Biochemist: The target is a putative pterin-4-alpha-carbinolamine dehydratase from an Actinomycetota bacterium, possibly one domain of it, and the binder is a nanobody.
Target sequence: MRYTPLDDEAARALPQLADWNIGDGSISREFQLRSFAVIADFVRDVISASDRLDHHPDIDIRYPNRVFIRVTTHAVGGLSTHDVELATEIDSISRRV
Starting nanobody, numbered straight along its chain: QVQLQESGGGLVQAGGSLRLSCAASGSILSIYYTGWYRQAPGKQRELLASIDSGGITDYADSVKDRFTISRDNAKNTVYLQINSLKPEDTAVYYCNSIIIGEDGIGRVYWGQGTQVTVSS

Co-folded model of the target and the binder:
């Protein structure tokens, strides 16, 4: 197992997580996209990045244009540096769509 | 047991430079992230610069041409070079680090601060 645990206070100190809600060993963010069709592009890219990083989020799609994403590391029962890496990539993807 | 200590502050004339240090001590495996902040009296604390474990840096627009963050992993120390100082840079400067301790857990620590005073 290669996860480095982070407590929630450490995650709150990271500027790259400023737009994420942090609590109970998870981080989450709702993305409001330009249209329902853009959701397909966003989710495709998030899934691709998740497979590449071997770390996967929960993704909840809500009509007309919202995606809720939650990331946690079950192996450590909370947050790890992998959650930060995935969240950072997801934010980057959201800026490109 | 893990502590951060800032140093290198002081009184300097406008246009001058200082090198601030943020040294971590104690039972440390590595420094995951460090941010340098400042707070002037009556103002909110502001993030100036950050550096991650891979050496990737980020800067606030207000200082990006004048400040440089760097790290020396062998000394567990992060530096902030602050050049072309102006009176409005007068503040207490703080470092904030996420440090992975010997238990393998990343936790946040704040230093006590170092005063920088820039005279006109």
């Amino acid at each position: 197992m290669r996860y480095t645990p982070l407590d929630d206070e450490a995650a709150r100190a990271l500027p790259q997580l400023a737009d994420w809600n942090i609590g109970d060993g998870s981080i989450s963010r709702e993305f409001q996209l330009r249209s329902f069709a853009v959701i397909a592009d966003f989710v495709r890219d998030v899934i691709s990045a998740s497979d590449r990083l071997d770390h996967h989020p929960d993704i909840d799609i809500r009509y007309p244009n919202r995606v809720f994403i939650r990331v946690t590391t079950h192996a450590v029962g909370g947050l790890s540096t992998h959650d930060v890496e995935l969240a950072t990539e997801i934010d980057s993807i959201s800026r490109r769509v | 047991q893990v502590q951060l200590q800032e140093s290198g502050g002081g009184l300097v004339q406008a246009g001058g430079s200082l090198r601030l240090s943020c040294a971590a001590s104690g039972s440390i495996l590595s420094i995951y992230y460090t941010g340098w902040y400042r707070q002037a009296p009556g103002k909110q604390r502001e993030l100036l610069a950050s550096i991650d474990s891979g050496g990737i840096t980020d800067y606030a627009d207000s200082v990006k041409d004048r400040f440089t963050i760097s790290r020396d992993n062998a000394k567990n120390t992060v530096y902030l070079q602050i050049n072309s100082l102006k009176p409005e840079d007068t503040a207490v400067y703080y470092c904030n680090s996420i440090i992975i301790g010997e238990d393998g857990i990343g936790r946040v620590y704040w230093g006590q601060g170092t005063q920088v005073t820039v005279s006109s």
Structures and binding changes alike are a model's computed predictions, not observations. The first trial makes two changes, Asp52Asn/Gly106Leu. Asp52, in CDR2, has no steady contact with the target. Gly106, in CDR3, has no side chain, but its backbone hydrogen-bonds with target Pro5 and Asp7. Does this variant bind more tightly than the template, our running best?

Structural biologist: Yes, more tightly, by prediction. Leu106 keeps the backbone bonds and adds greasy contact with target Thr4 and Leu6, while the binder's neighboring Arg107 gains a salt bridge to Asp7. Those contacts probably explain the gain, though the pair was tried together and Asn52 still touches nothing. Both changes enter the template.

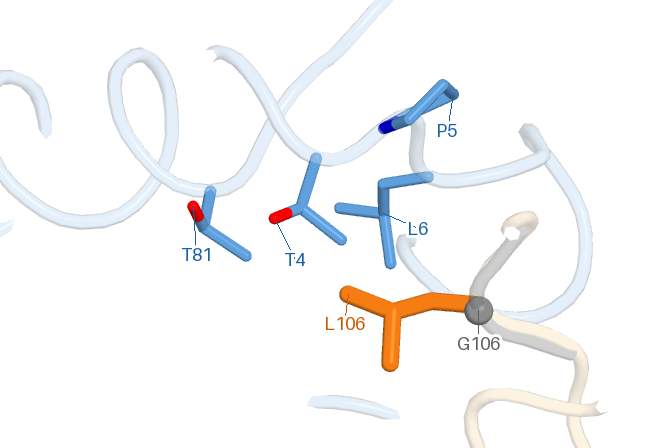
Close-up of Gly106Leu near target Thr4, Pro5, Leu6 and Thr81, with the old side chain gray, the new one orange and the target's residues blue. Dashes in these pictures mark polar contacts in a single prediction; the description keeps to bonds found in a majority of the models.

Biochemist: Next is Gly54Asp, also in CDR2. Gly54 has no steady target contact. If the binder carried this change, would its binding get stronger?

Structural biologist: No, binding is predicted to stay about the same. Asp54 finds no steady contact either, so its added charge probably has little to act on. The template stays as it was.

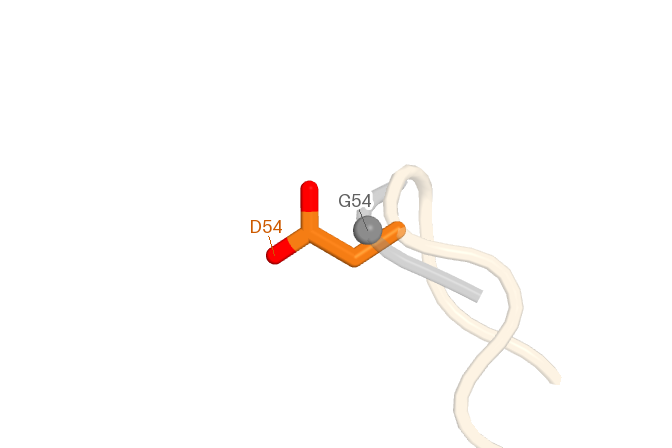
Close-up of Gly54Asp, with no target residue close enough to be drawn.

Biochemist: Now Tyr33Glu, in CDR1. Tyr33 lays its ring against target Leu14 and Pro15, in a loop. Would you classify the effect on binding as increased, decreased or unchanged?

Structural biologist: Decreased, and by a large margin in the prediction. The model finds no dependable placement for the variant. The likely reason is that Glu puts a negative charge where an aromatic ring met two nonpolar residues. The template is unchanged.

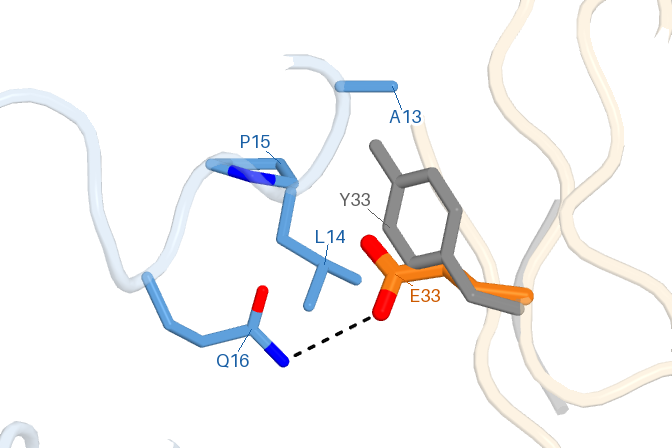
Close-up of Tyr33Glu near target Ala13, Leu14, Pro15 and Gln16.

Biochemist: The same tyrosine changes again in Tyr33His/Ile105Gly. Ile105, in CDR3, rests on target Pro5. True or false: relative to the template, this pair would favor binding?

Structural biologist: False; it is predicted to disfavor binding strongly, again without a reliable pose. His is smaller and more polar than Tyr, and Gly removes the isoleucine side chain altogether, so both probably cost nonpolar contact. Their shares can't be separated. Neither is kept.

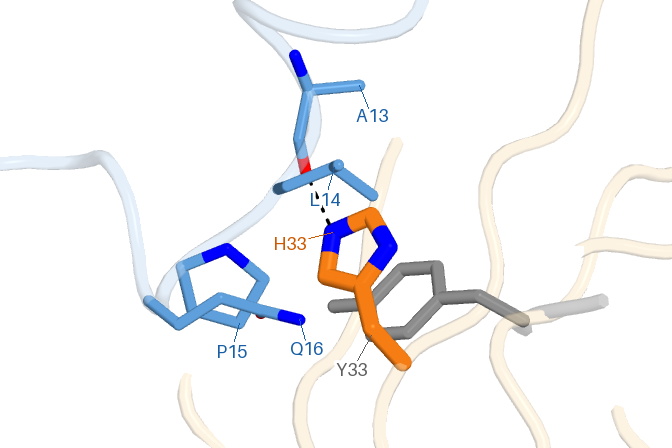
Close-up of Tyr33His near target Ala13, Leu14, Pro15 and Gln16.

Biochemist: Consider Ile100Arg/Arg107Gly, both in CDR3. Ile100 touches target Thr4, and Arg107 holds the salt bridge to target Asp7. Is this variant an improvement over the template?

Structural biologist: No, it's a large step backward in the prediction, and the modelled complex is not trustworthy. Gly107 cannot form a salt bridge, and Arg100 swaps a nonpolar side chain for a charged one. Either could plausibly hurt. The template stands.

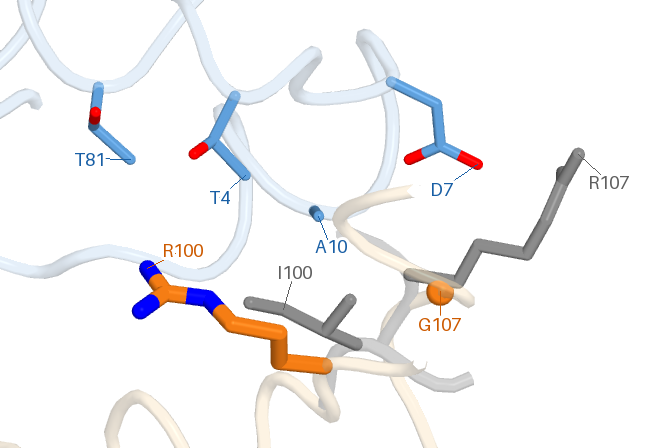
Close-up of Arg107Gly and Ile100Arg laid onto the earlier design's pose, with target Thr4, Asp7, Ala10 and Thr81.

Biochemist: Position 100 comes up alone in Ile100Leu. The old side chain still touches Thr4. Does this change leave binding unchanged?

Structural biologist: No, predicted binding goes up. Leu100 meets the same Thr4, so the contacts don't explain the gain; a slightly different fit of an equally greasy side chain is one possibility. Leu100 joins the template.

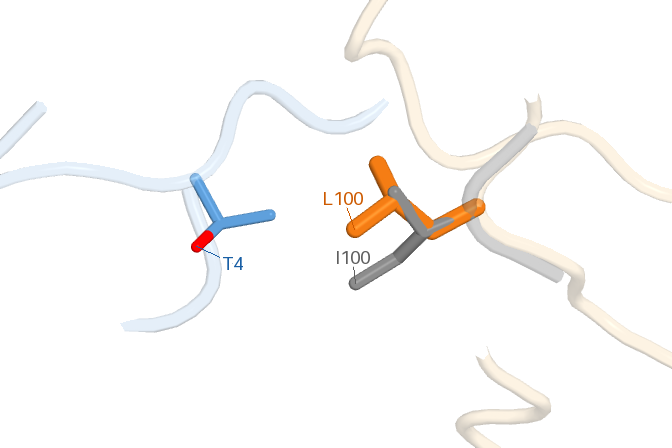
Close-up of Ile100Leu near target Thr4.

Biochemist: Next, Ile105Asn/Val108Lys in CDR3. Ile105 now rests on target Pro5 and Asp7, and Val108 sits against Glu9, Ala10 and Ala13 on a target helix. Does the variant bind more tightly than the template?

Structural biologist: No, much less tightly, as modelled, with no convincing pose. Both changes replace nonpolar side chains with polar or charged ones, which probably suits these surfaces poorly, even with Glu9 near Lys108. Neither is carried forward.

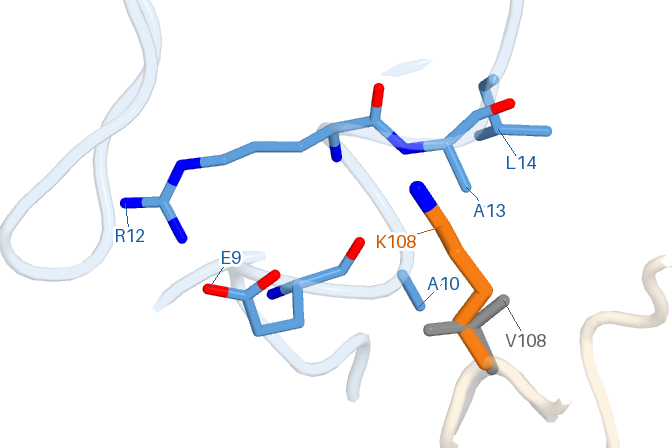
Close-up of Val108Lys laid onto the earlier design's pose, with target Glu9, Ala10, Arg12, Ala13 and Leu14.

Biochemist: Then Leu106Lys/Val108Asn. Leu106 covers Thr4 and Leu6 and keeps its backbone bonds to Pro5 and Asp7; Val108 still sits on the helix. If the binder carried both, would binding get stronger?

Structural biologist: No, it is expected to weaken greatly instead, and the model cannot place the variant with confidence. Two nonpolar contacts are traded for polar side chains, the probable cause, though the pair hides which matters more. The template holds.

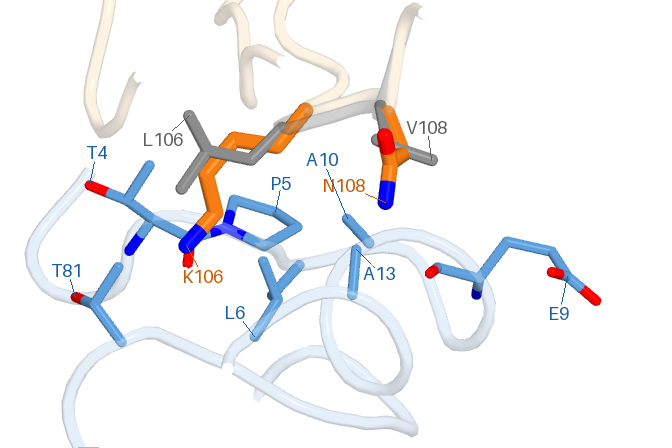
Close-up of Leu106Lys and Val108Asn laid onto the earlier design's pose, with target Thr4, Pro5, Leu6, Glu9, Ala10, Ala13 and Thr81.

Biochemist: Gly104Arg/Leu106Gln keeps us in CDR3. Gly104 only grazes Pro5, while Leu106 has the contacts just described. Increased, decreased or unchanged?

Structural biologist: Decreased, with a large predicted loss. Gln106's side chain hydrogen-bonds to the backbone of Pro5 and Asp7 and touches Leu6 and Asp7, but Arg104 finds no steady contact and the whole pose shifts. Tyr32 leaves Leu14 and Thr81 for Thr4; Tyr33 leaves Pro15, reaching Thr81 and a hydrogen bond to Gln16. The new polar bonds apparently don't repay the disrupted nonpolar packing. Neither change is kept.

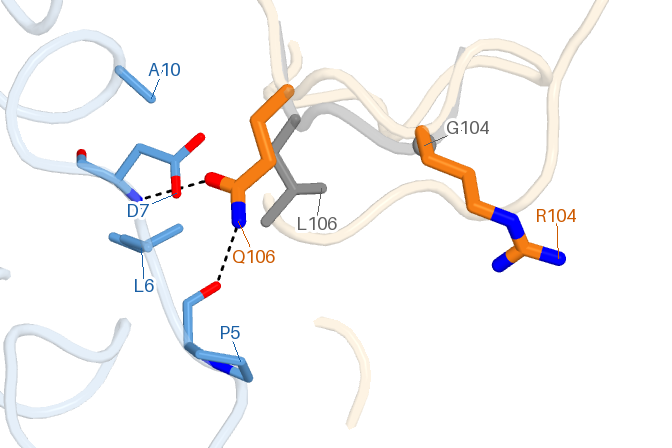
Close-up of Leu106Gln and Gly104Arg, the old binder laid onto the new pose, with target Pro5, Leu6, Asp7 and Ala10.

Biochemist: Ser30Gly/Gly101Glu touches CDR1 and CDR3 at two residues without steady target contacts. True or false: relative to the template, it would favor binding?

Structural biologist: False; it is predicted to disfavor binding strongly. Neither new residue meets the target, yet Arg107 loses its salt bridge to Asp7. Glu101's negative charge may disturb that pairing, but this is tentative, and Ser30Gly came along too. The template is untouched.

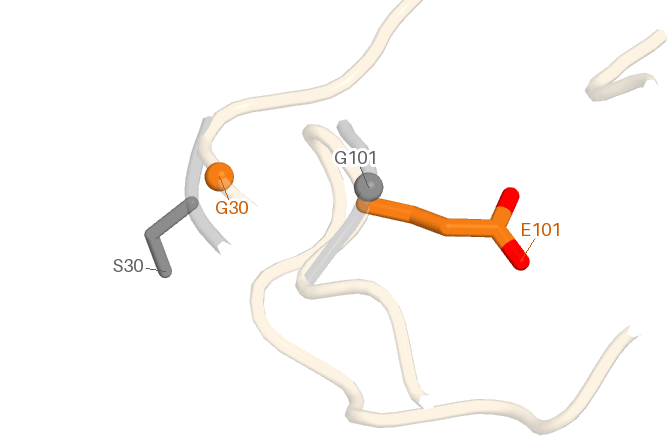
Close-up of Ser30Gly and Gly101Glu, with no target residue close enough to be drawn.

Biochemist: Gly104Ile/Leu106Ala keeps both positions nonpolar. Gly104 grazes Pro5, and Leu106 covers Thr4 and Leu6. Is this an improvement over the template?

Structural biologist: No, it's a large step backward by prediction, with no reliable pose. Ala106 is too short to offer Leu's contact area, a likely part of the loss. Bulky Ile104 may contribute as well. Both are dropped.

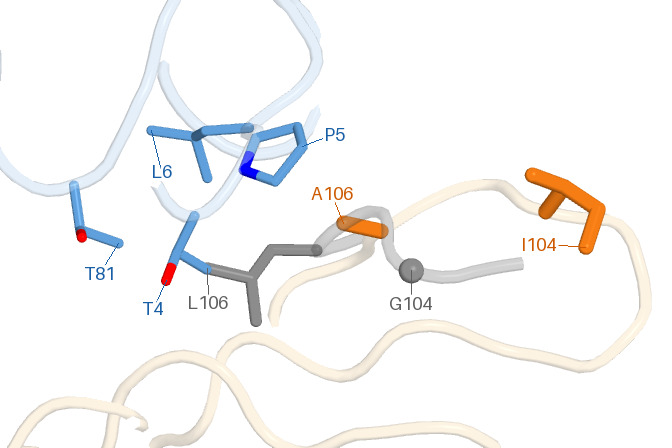
Close-up of Leu106Ala and Gly104Ile near target Thr4, Pro5, Leu6 and Thr81.

Biochemist: In Tyr32Lys/Arg107Leu, Tyr32 of CDR1 starts against target Leu14 and Thr81, and Arg107 starts paired with Asp7. Does the double change leave binding unchanged?

Structural biologist: No, predicted binding goes down sharply, and the pose is unreliable. Leu107 cannot pair with Asp7's charge, and Lys32 lacks the aromatic ring. Both losses probably matter, in unknown proportion. The template remains.

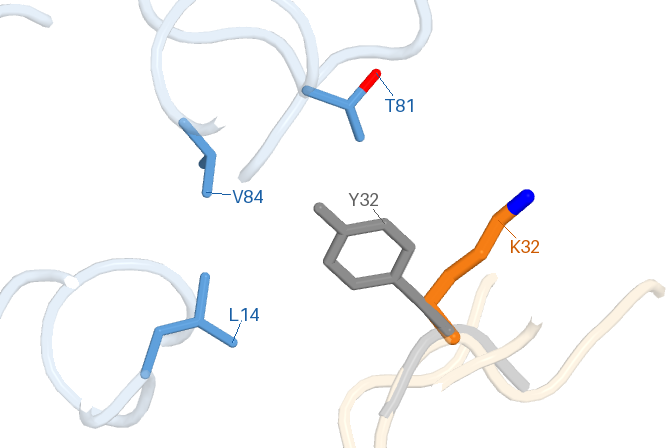
Close-up of Tyr32Lys laid onto the earlier design's pose, with target Leu14, Thr81 and Val84.

Biochemist: Gly54Asp returns, this time on a template that includes Leu100. Gly54 still has no steady target contact. Does the variant bind more tightly now?

Structural biologist: No, just about as tightly, the model predicts. Asp54 again meets nothing on the target, which fits the earlier result. It is not carried forward.

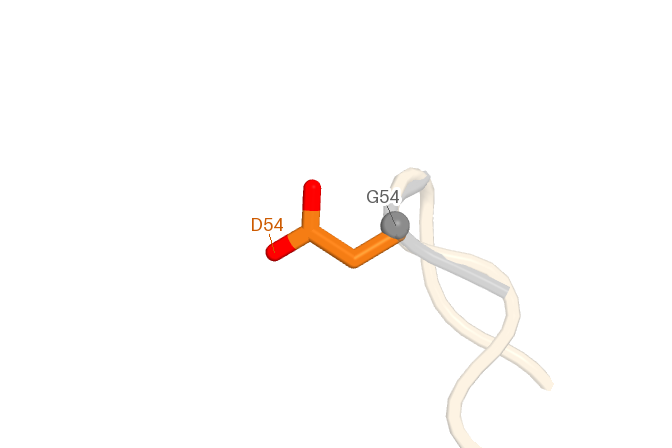
Close-up of Gly54Asp on the later template, with no target residue close enough to be drawn.

Biochemist: Tyr32Val/Leu106Phe trades an aromatic for an aliphatic at one site and the reverse at the other. Tyr32 touches Leu14 and Thr81; Leu106 touches Thr4 and Leu6. Would binding get stronger?

Structural biologist: No, it is predicted to weaken greatly instead, without a dependable pose. Val32 is smaller and has no ring, while Phe106 is bulkier than Leu, so being nonpolar is apparently not enough; size and shape probably count. The pair leaves the blame shared. The template stays.

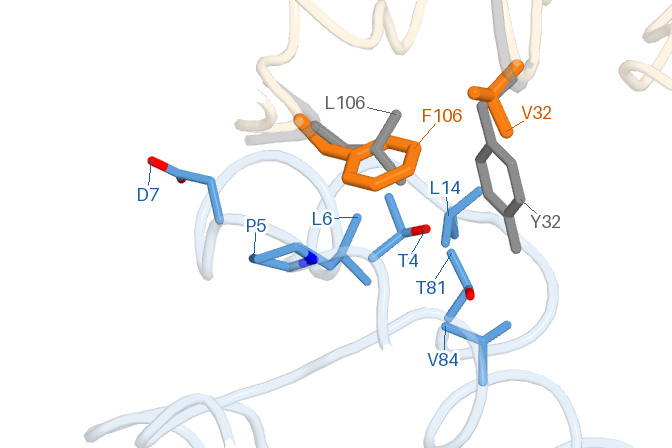
Close-up of Leu106Phe and Tyr32Val laid onto the earlier design's pose, with target Thr4, Pro5, Leu6, Asp7, Leu14, Thr81 and Val84.

Biochemist: Ile105Val/Val108Asp is next. Ile105 rests on Pro5 and Asp7, Val108 on Glu9, Ala10 and Ala13. How would you classify the effect?

Structural biologist: Decreased, by a wide predicted margin, and no pose is convincing. Ile105Val is a mild trim, so Asp108, a negative charge set near Glu9 and two alanines, is the likelier culprit, though the trial doesn't isolate it. Neither is kept.

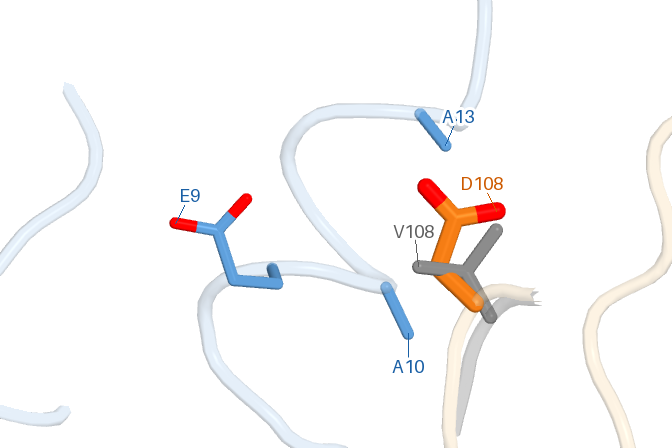
Close-up of Val108Asp laid onto the earlier design's pose, with target Glu9, Ala10 and Ala13.

Biochemist: A single change now: Ile98Trp, in CDR3. Ile98 sits against target Ala10 and Leu14. True or false: it would favor binding?

Structural biologist: False; it is predicted to disfavor binding strongly, and the model loses confidence in the pose. Trp is nonpolar enough but much larger than Ile, so the space there is probably too small. Ile98 stays.

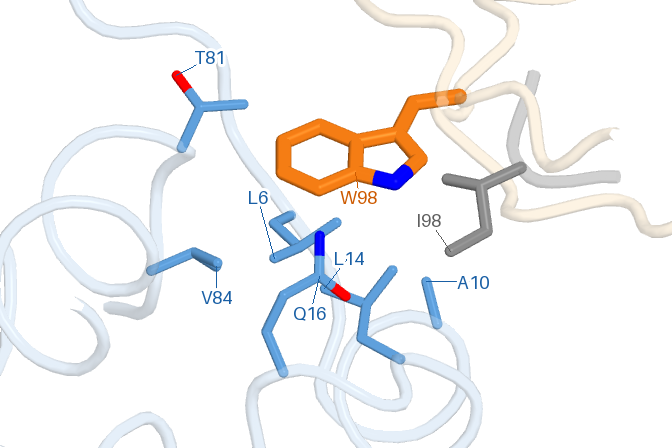
Close-up of Ile98Trp near target Leu6, Ala10, Leu14, Gln16, Thr81 and Val84.

Biochemist: Tyr32Met/Ile98Leu swaps in two other nonpolar side chains. Tyr32 touches Leu14 and Thr81, and Ile98 touches Ala10 and Leu14. Is it an improvement over the template?

Structural biologist: No, it's a large step backward as predicted, again with no trustworthy pose. Met32 lacks the aromatic ring, which may be the main loss, but Leu98's different shape could also hurt. The template is unchanged.

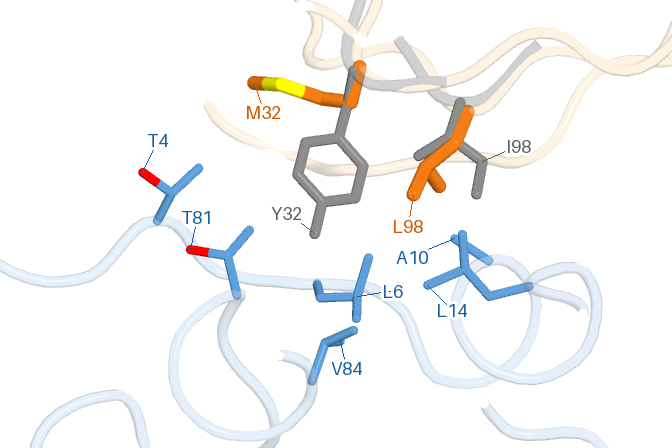
Close-up of Ile98Leu and Tyr32Met laid onto the earlier design's pose, with target Thr4, Leu6, Ala10, Leu14, Thr81 and Val84.

Biochemist: Thr34Ser/Ile56Ser alters CDR1 and CDR2 at residues with no steady target contact. Does it leave binding unchanged?

Structural biologist: No, predicted binding goes up. Both serines remain without steady contacts, so the interface doesn't explain the gain, and the two changes can't be told apart. Both enter the template.

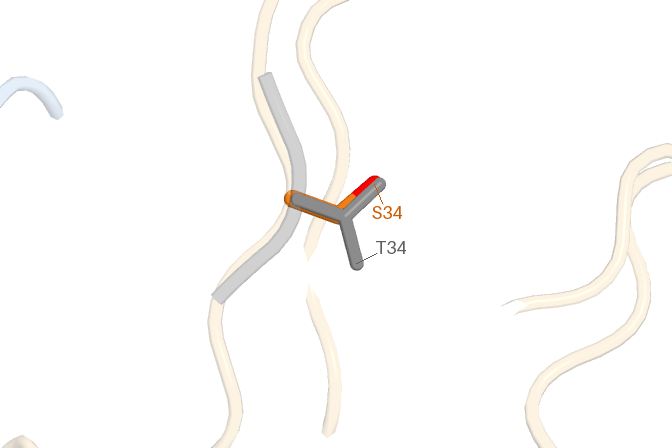
Close-up of Thr34Ser, with no target residue close enough to be drawn.

Biochemist: Which design finishes best?

Structural biologist: This last one, with Thr34Ser, Asp52Asn, Ile56Ser, Ile100Leu and Gly106Leu together. It is predicted to bind far better than the start, through a confidently modelled interface.
Final design: QVQLQESGGGLVQAGGSLRLSCAASGSILSIYYSGWYRQAPGKQRELLASINSGGSTDYADSVKDRFTISRDNAKNTVYLQINSLKPEDTAVYYCNSIILGEDGILRVYWGQGTQVTVSS

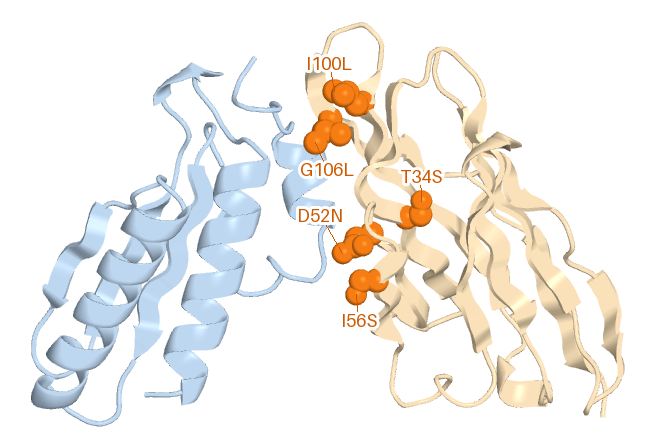
The whole final complex, with the target pale blue, the binder pale orange and the side chains that differ from the start shown as orange spheres.

Biochemist: So what does this target want from a binder?

Structural biologist: The predictions favor a nonpolar surface with one well-placed positive charge. Tyrosines at 32 and 33 serve Leu14, Pro15 and Thr81; every replacement tried there fared much worse, though only Tyr33Glu was tested alone. Ile98 suits Ala10 and Leu14, and Trp is too much there. Position 100 favors Leu over Ile beside Thr4. At 106, Leu covers Thr4 and Leu6; Lys, Gln, Ala and Phe all came in losing pairs. Ile105 and Val108 are best left nonpolar against Pro5 and the Glu9 to Ala13 helix face, and Arg107 best left to pair with Asp7, though those lessons also rest on paired changes. Avoid polar or charged side chains at the greasy contacts, and oversized ones at 98. Away from the contacts, Gly54Asp is neutral, but Ser30Gly/Gly101Glu shows that residues not touching the target can still matter.